Client: The target is a rhodanese domain protein from Eubacteriales, possibly just one domain of it. Its site is a largely helical surface together with the N-terminal segment.

Target sequence: MNEFRNINVNELEDIMDKINLIDIREKDEYELKSLKYTKNIPMHELLENYDDYLNTDEEYYLICETGRRSFITAAELADAGYRVINVSGGTSGYLGEKLN

Starting nanobody: EVQLLESGGGEVQPGGSLRLSCAASGFKVRPYVMSWYRQAPGKQREWVSVIDIAGGTDYAESVKGRFTISRDNAKNTLYLQMSSLRAEDTAVYYCAKNDRIGNRYIRYWGQGTLVTVKP

A model of the two together, with the target as the first chain:
Amino acid sequence: MNEFRNINVNELEDIMDKINLIDIREKDEYELKSLKYTKNIPMHELLENYDDYLNTDEEYYLICETGRRSFITAAELADAGYRVINVSGGTSGYLGEKLN
Amino acid sequence: EVQLLESGGGEVQPGGSLRLSCAASGFKVRPYVMSWYRQAPGKQREWVSVIDIAGGTDYAESVKGRFTISRDNAKNTLYLQMSSLRAEDTAVYYCAKNDRIGNRYIRYWGQGTLVTVKP
């Protein structure tokens, strides 16, 4: 049984530059439109190599296009012992201006 | 009691097709995020596909364009239509219900159905 929190992308506005925010979309999606202060690690690379990217002592926010892929990824990483938060609404739901 | 029962697995030649079913009881599939996973021998369980409450879908890159997730609300059943099957698709396939309690998510698993793609 795995547990992780959820936060809407528009609730990140004031903390976006202060958190570990990972965009798990494919490179071409990331290049078309992405939020500032993010690191792009595609879902399959992250799930296959999470101990190369993540530290159990840190908290990570996961974002994708709509929240579907990041929900799944958060569930898997929480099962593996990582502290993760799913960002609902995703890049497509972001209403702010902090875009790359 | 939440129960998920997968069926439709079997042996198939490369390039073949199978349709997996996941019969749900104790809940209705429509208002939940439902997903398929698979586990090959000696490998970790990996995500395959998801369908959200609005009917939006996503797929692992390795199956995109070959697999289709769907649900039939009248039969309370989740499906995975698999085509262009390859040897690397050999695995036990599981369906999963994702439940939300407050800000926490809990997954419930089925028992799995074996898909074998012959060499």

How do they meet?

Consultant: All structures and binding outcomes here are computed, reflecting a prediction model's view of the interface rather than measurement. Numbering is sequential along each chain, and residues are the nanobody's unless marked as the target's.

In CDR2, Asp52 pairs with target Arg68, and Asp58 with target Arg68 and Arg69. Val33, Trp47 and Val50 cover the target's hydrophobic Met43, Phe71 and Ile72. CDR3 reaches the target's N-terminal segment and its acidic Glu76 and Asp79.

Client: What does R100K in CDR3 do?

Consultant: Predicted binding is essentially unchanged. Arg100 only grazes target Asn6, and lysine keeps the charge without a steady contact, so little seems at stake. The start remains the running best.

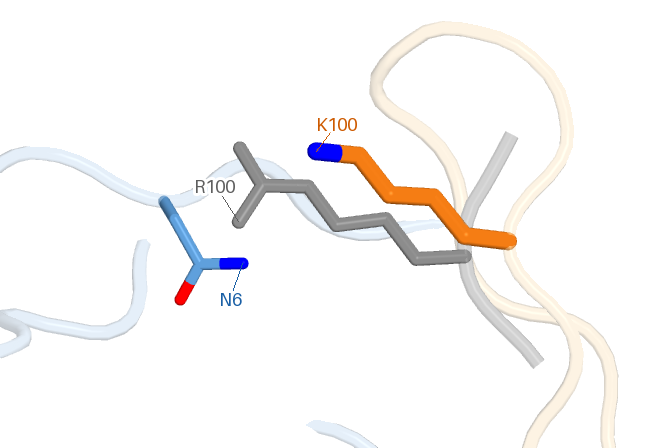
R100K near target Asn6, with the old side chain gray, the new one orange and the target's residues blue. The close-ups each come from a single predicted structure, whose polar contacts are dashed; some don't hold up in repeat predictions, and the text doesn't count them.

Client: And D58Q with R100S?

Consultant: Predicted binding is far weaker, and the variant cannot be placed reliably. Neutral glutamine cannot replace the salt bridges from Asp58 to target Arg68 and Arg69. That is a likely cost, though R100S may contribute.

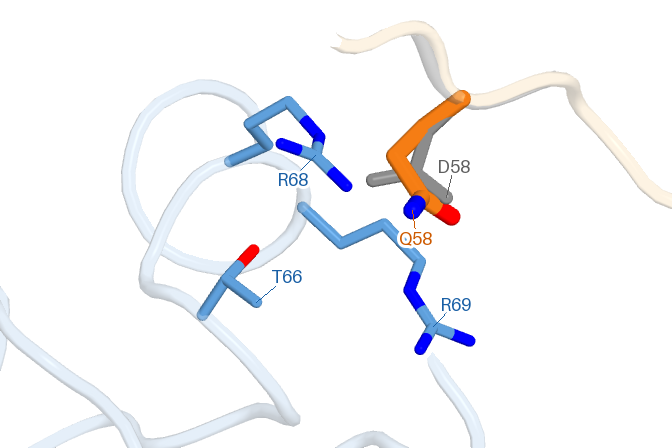
D58Q overlaid on the earlier pose, with target Thr66, Arg68 and Arg69.

Client: What about R107Y alone?

Consultant: It is a poorer predicted binder, with an uncertain pose. Arg107 in CDR3 bridges to target Glu76 and Asp79 and hydrogen-bonds to the backbone of target Ala75. Tyrosine lacks the positive charge that this acidic patch appears to need.

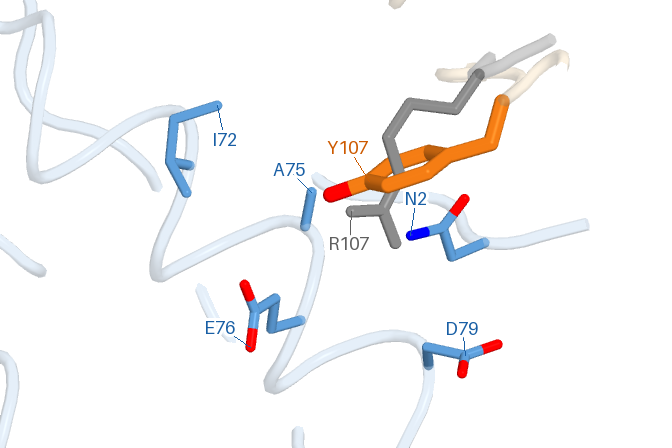
R107Y with target Asn2, Ile72, Ala75, Glu76 and Asp79.

Client: How do T57W and N103M fare together?

Consultant: The pair is inferior by the score. Thr57 in CDR2 brushes target Arg68, and Asn103 in CDR3 skims target Phe4, Arg5 and Asn6. Larger hydrophobic groups may suit these edges poorly, but no dependable pose shows which mutation matters.

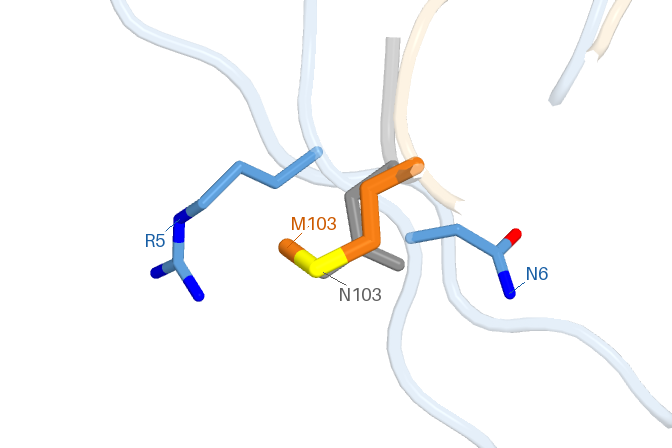
N103M overlaid on the earlier pose, beside target Arg5 and Asn6.

Client: And I53V with T57I, both in CDR2?

Consultant: Predicted binding is weaker, and the placement is unclear. Ile53 has no lasting contact, while Thr57 lies by target Arg68. Both variants replacing this small polar residue lose ground, which casts suspicion on that change without isolating it.

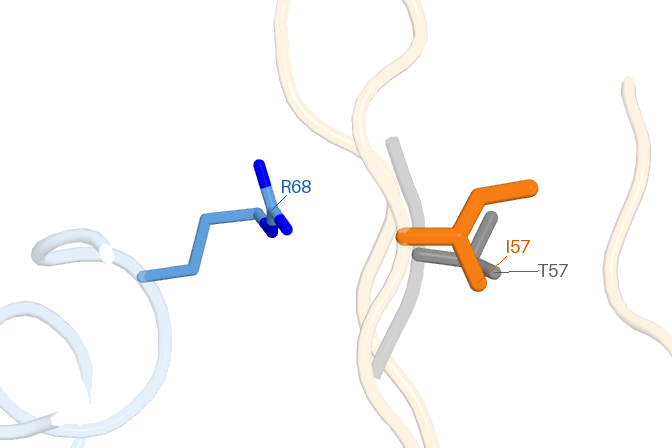
T57I beside target Arg68.

Client: What happens with G56T and Y105K?

Consultant: The result is a much poorer predicted binder, with no settled pose. Tyr105 in CDR3 rests against target Phe4, Asn6 and Phe71 and hydrogen-bonds to that asparagine. Lysine probably cannot reproduce the ring's packing, although replacing flexible Gly56, near target Arg68, could also strain CDR2.

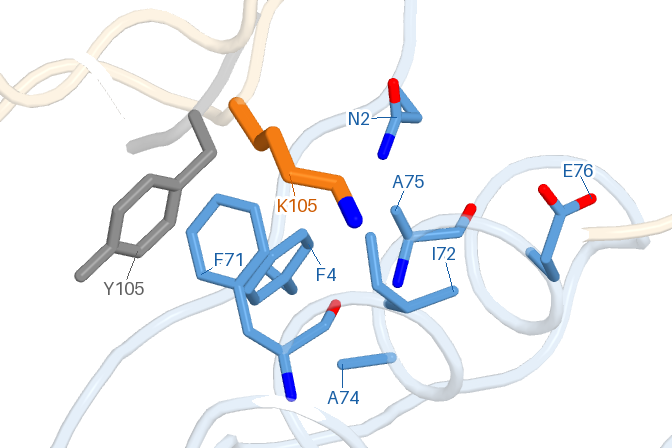
Y105K overlaid on the earlier pose, with target residues including Phe4, Phe71 and Ala75.

Client: Suppose I53V comes with R104Y.

Consultant: The score is about level. Val53, like isoleucine, makes no steady contact. Tyr104 gives up the arginine's salt bridge to target Glu3 but lies against target Met1 and Glu3. Trp47 also gains target Arg69, and Asn103 gains target Glu3, so the changes may cancel. Neither mutation is kept.

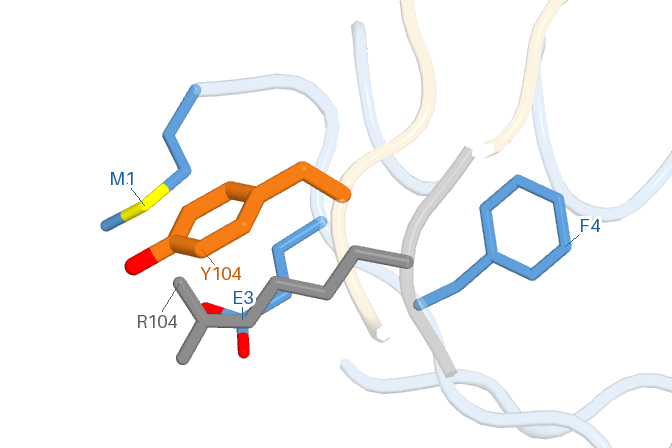
R104Y with target Met1, Glu3 and Phe4.

Client: What of I101R and I106K in CDR3?

Consultant: Predicted binding is far stronger, and this becomes the running best. Neither new side chain grips the target: position 101 stays free, and Lys106 only brushes target Met1, where isoleucine packed. Instead, Arg100 gains packing and a hydrogen bond to the backbone of target Phe4, and Asn103 settles against target Arg5, while Tyr37 loses its packing with target Glu76. The pair may reseat the loop, and positive charge may suit this acidic target.

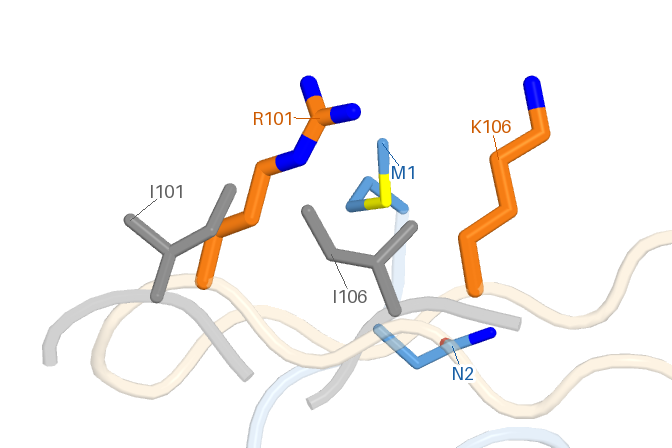
I106K and I101R, with target Met1 and Asn2.

Client: From there, what do N98I and K106V give?

Consultant: The modelled interface deteriorates sharply. Ile98 still meets target Phe71, and Val106 contacts target Met1 and Glu3. However, Arg100 loses its hold on target Phe4, and Val50 leaves target Arg68. Added hydrophobic contact seems a poor trade for the loop's previous seating.

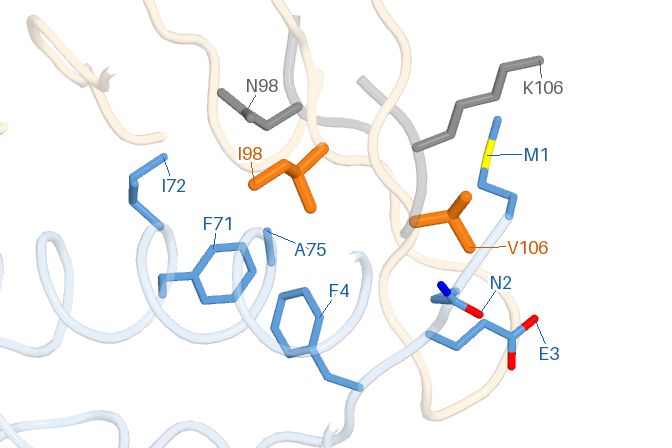
N98I and K106V, with target residues including Met1, Glu3, Phe4 and Phe71.

Client: And R107M by itself?

Consultant: It is far inferior by the score, and no reliable pose emerges. Methionine is long but cannot form the salt bridges to target Glu76 and Asp79. Together with the tyrosine result, this points to a need for charge.

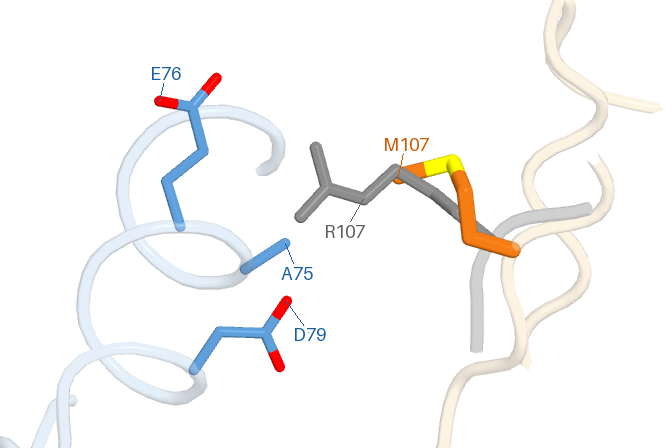
R107M with target Ala75, Glu76 and Asp79.

Client: How about S35I in CDR1 with Y105H?

Consultant: Predicted binding is much weaker, with the pose in doubt. In the running best, Tyr105 lies against target Asn2, Phe4 and Ala75 and shares a backbone hydrogen bond with that asparagine. Smaller, more polar histidine may fill the space poorly, or isoleucine may crowd target Ile72, which Ser35 just reaches.

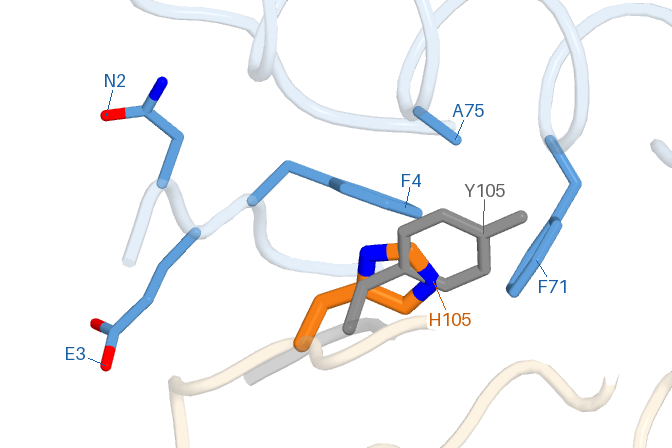
Y105H with target Asn2, Glu3, Phe4, Phe71 and Ala75.

Client: The next step pairs K28L and P31D in CDR1.

Consultant: That is a better predicted binder, and both mutations are carried forward. Neither position has a steady target contact before or after. Elsewhere, Tyr37 regains packing with target Glu76, Val50 loses target Arg68, and Glu46 approaches the like-charged target Glu48. These mixed shifts do not explain the gain.

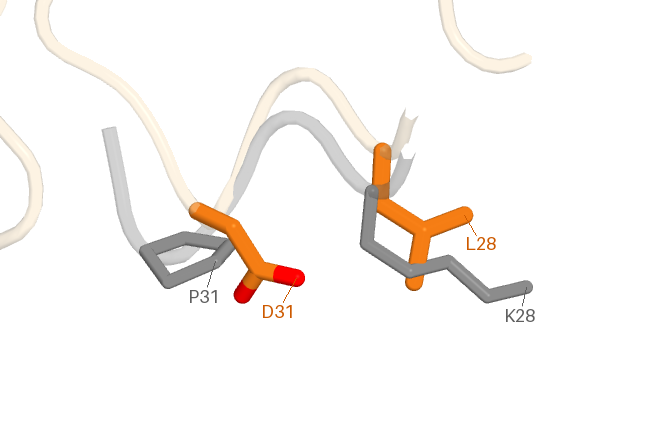
K28L and P31D, with no target residue near enough to draw.

Client: What about R100F with K106S?

Consultant: Predicted binding is weaker. Phe100 touches target Phe4, Asn6 and Phe71 but lacks the arginine's hydrogen bonds to the first two, and packing may not repay that loss. Position 106 has no steady contact either way, though serine removes another positive charge.

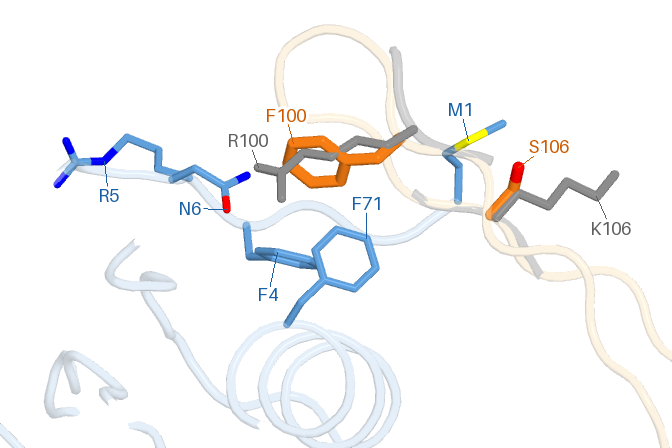
R100F and K106S, with target Met1, Phe4, Arg5, Asn6 and Phe71.

Client: And G56T with Y105L?

Consultant: This variant is far inferior by the score and adopts a different pose. Tyr105 sat against target Phe4, Phe71 and Ala75, whereas Leu105 meets target Leu95 and Glu97. Position 56 loses its light touch on target Arg68. The aromatic ring may anchor the original pose, but G56T again clouds the attribution.

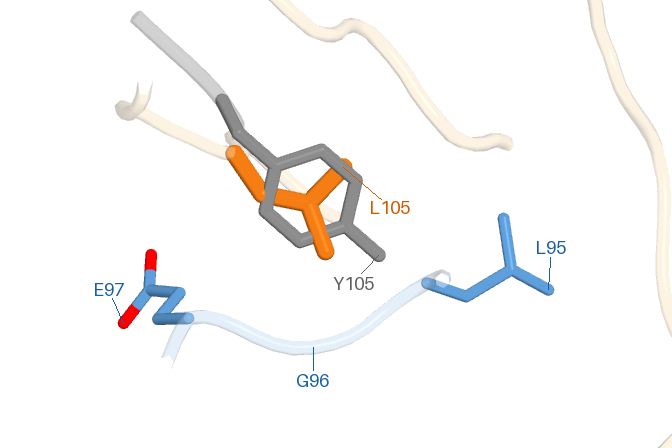
Y105L with the old binder overlaid on the new pose, near target Leu95, Gly96 and Glu97.

Client: What do G56D and T57D do?

Consultant: The modelled interface deteriorates. Asp56 gains a salt bridge to target Arg68, but position 57 loses its backbone hydrogen bond to that residue. Lys64 also nears target Arg69, a like charge, and Tyr105 loses target Phe71. One more ion pair apparently does not cover those costs.

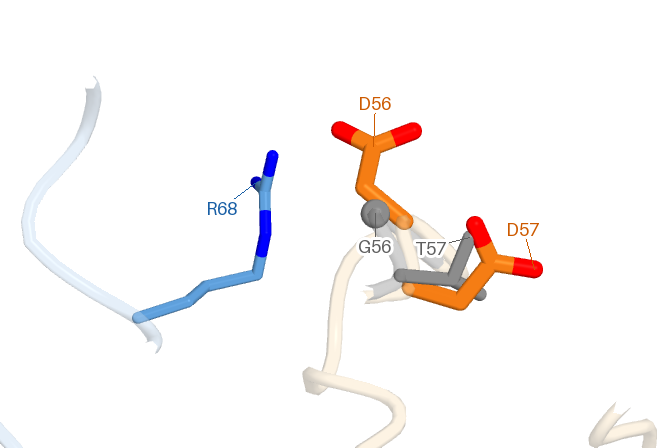
G56D and T57D beside target Arg68.

Client: How does N103H compare?

Consultant: It is a poorer predicted binder. Histidine keeps the asparagine's backbone hydrogen bond with target Phe4 and its packing against target Arg5, so the contacts leave the decline unexplained.

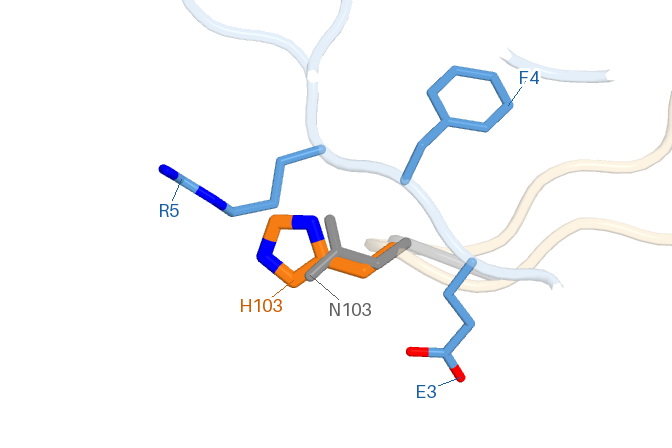
N103H with target Glu3, Phe4 and Arg5.

Client: What about R100K on the current running best?

Consultant: Here it is superior by the score and is kept. Lys100 retains the packing and backbone hydrogen bond with target Phe4, gives up the bond to target Asn6 and adds contact with target Phe71. Val50 also regains target Arg68. This mutation made no clear difference at the start, so its value probably depends on how the loop is seated.

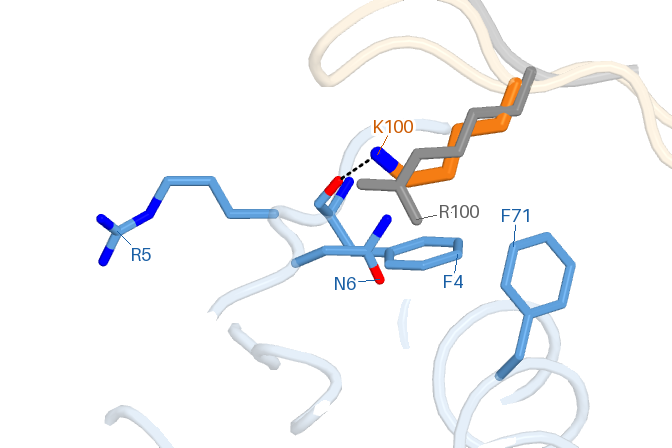
R100K with target Phe4, Arg5, Asn6 and Phe71.

Client: And G102K with R104Y?

Consultant: Predicted binding is far weaker. Lys102 only skims target Phe4 and Arg5, little more than glycine did. Tyr104 leans on target Met1, whereas arginine grazed target Asn2 and Glu3. R104Y was tolerated in another combination, so the loop may need glycine's flexibility, but this step cannot separate the two.

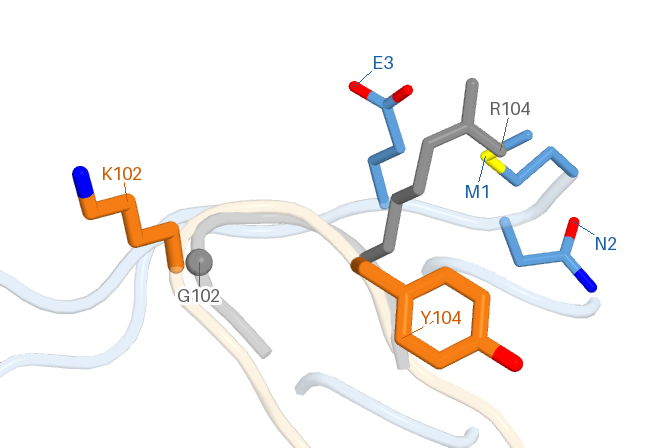
R104Y and G102K, with target Met1, Asn2 and Glu3.

Client: What comes of V50G with Y105D?

Consultant: It is a far poorer predicted binder, without a trustworthy pose. Glycine removes the side chain that meets target Arg68 and Ile72, and aspartate puts a charge where Tyr105 covers target Phe4 and Ala75. Either could undermine the packing.

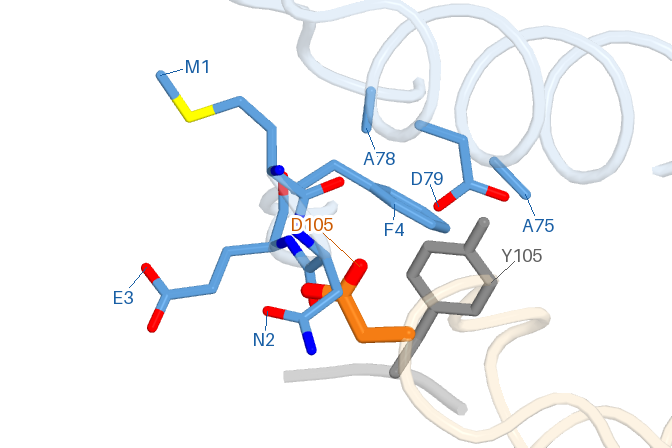
Y105D overlaid on the earlier pose, with target residues including Phe4, Ala75 and Asp79.

Client: Which design ranks highest overall?

Consultant: The one carrying K28L, P31D, R100K, I101R and I106K. Its predicted binding is far stronger than the start's, and its interface is modelled with confidence.

Final sequence: EVQLLESGGGEVQPGGSLRLSCAASGFLVRDYVMSWYRQAPGKQREWVSVIDIAGGTDYAESVKGRFTISRDNAKNTLYLQMSSLRAEDTAVYYCAKNDKRGNRYKRYWGQGTLVTVKP

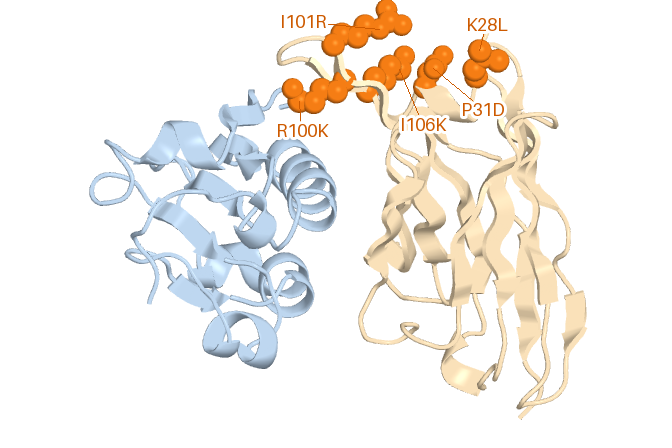
The final complex, with the target pale blue, the binder pale orange and side chains that differ from the start as orange spheres.

Client: So what does this target want from a binder?

Consultant: The predictions favor a hydrophobic centre flanked by matched charges. Val33, Trp47 and Val50 supply nonpolar cover for target Met43, Phe71 and Ile72. Acidic side chains at 52 and 58 face the target's Arg68 and Arg69 patch, while Arg107 pairs with target Glu76 and Asp79, and Tyr37 hydrogen-bonds to that glutamate.

Along the target's N-terminal segment, they favor lysine at 100, asparagine at 103 and tyrosine at 105, all hydrogen-bonding to the target's backbone, although Tyr105 is only ever replaced alongside another mutation. Arg101 with Lys106, and Leu28 with Asp31, help as pairs despite little direct contact.

They argue against neutralizing position 107 or putting histidine at 103. With less certainty, because the mutations come in pairs, they also disfavor removing Asp58, replacing Thr57 or Tyr105, and adding side chains at Gly56 or Gly102.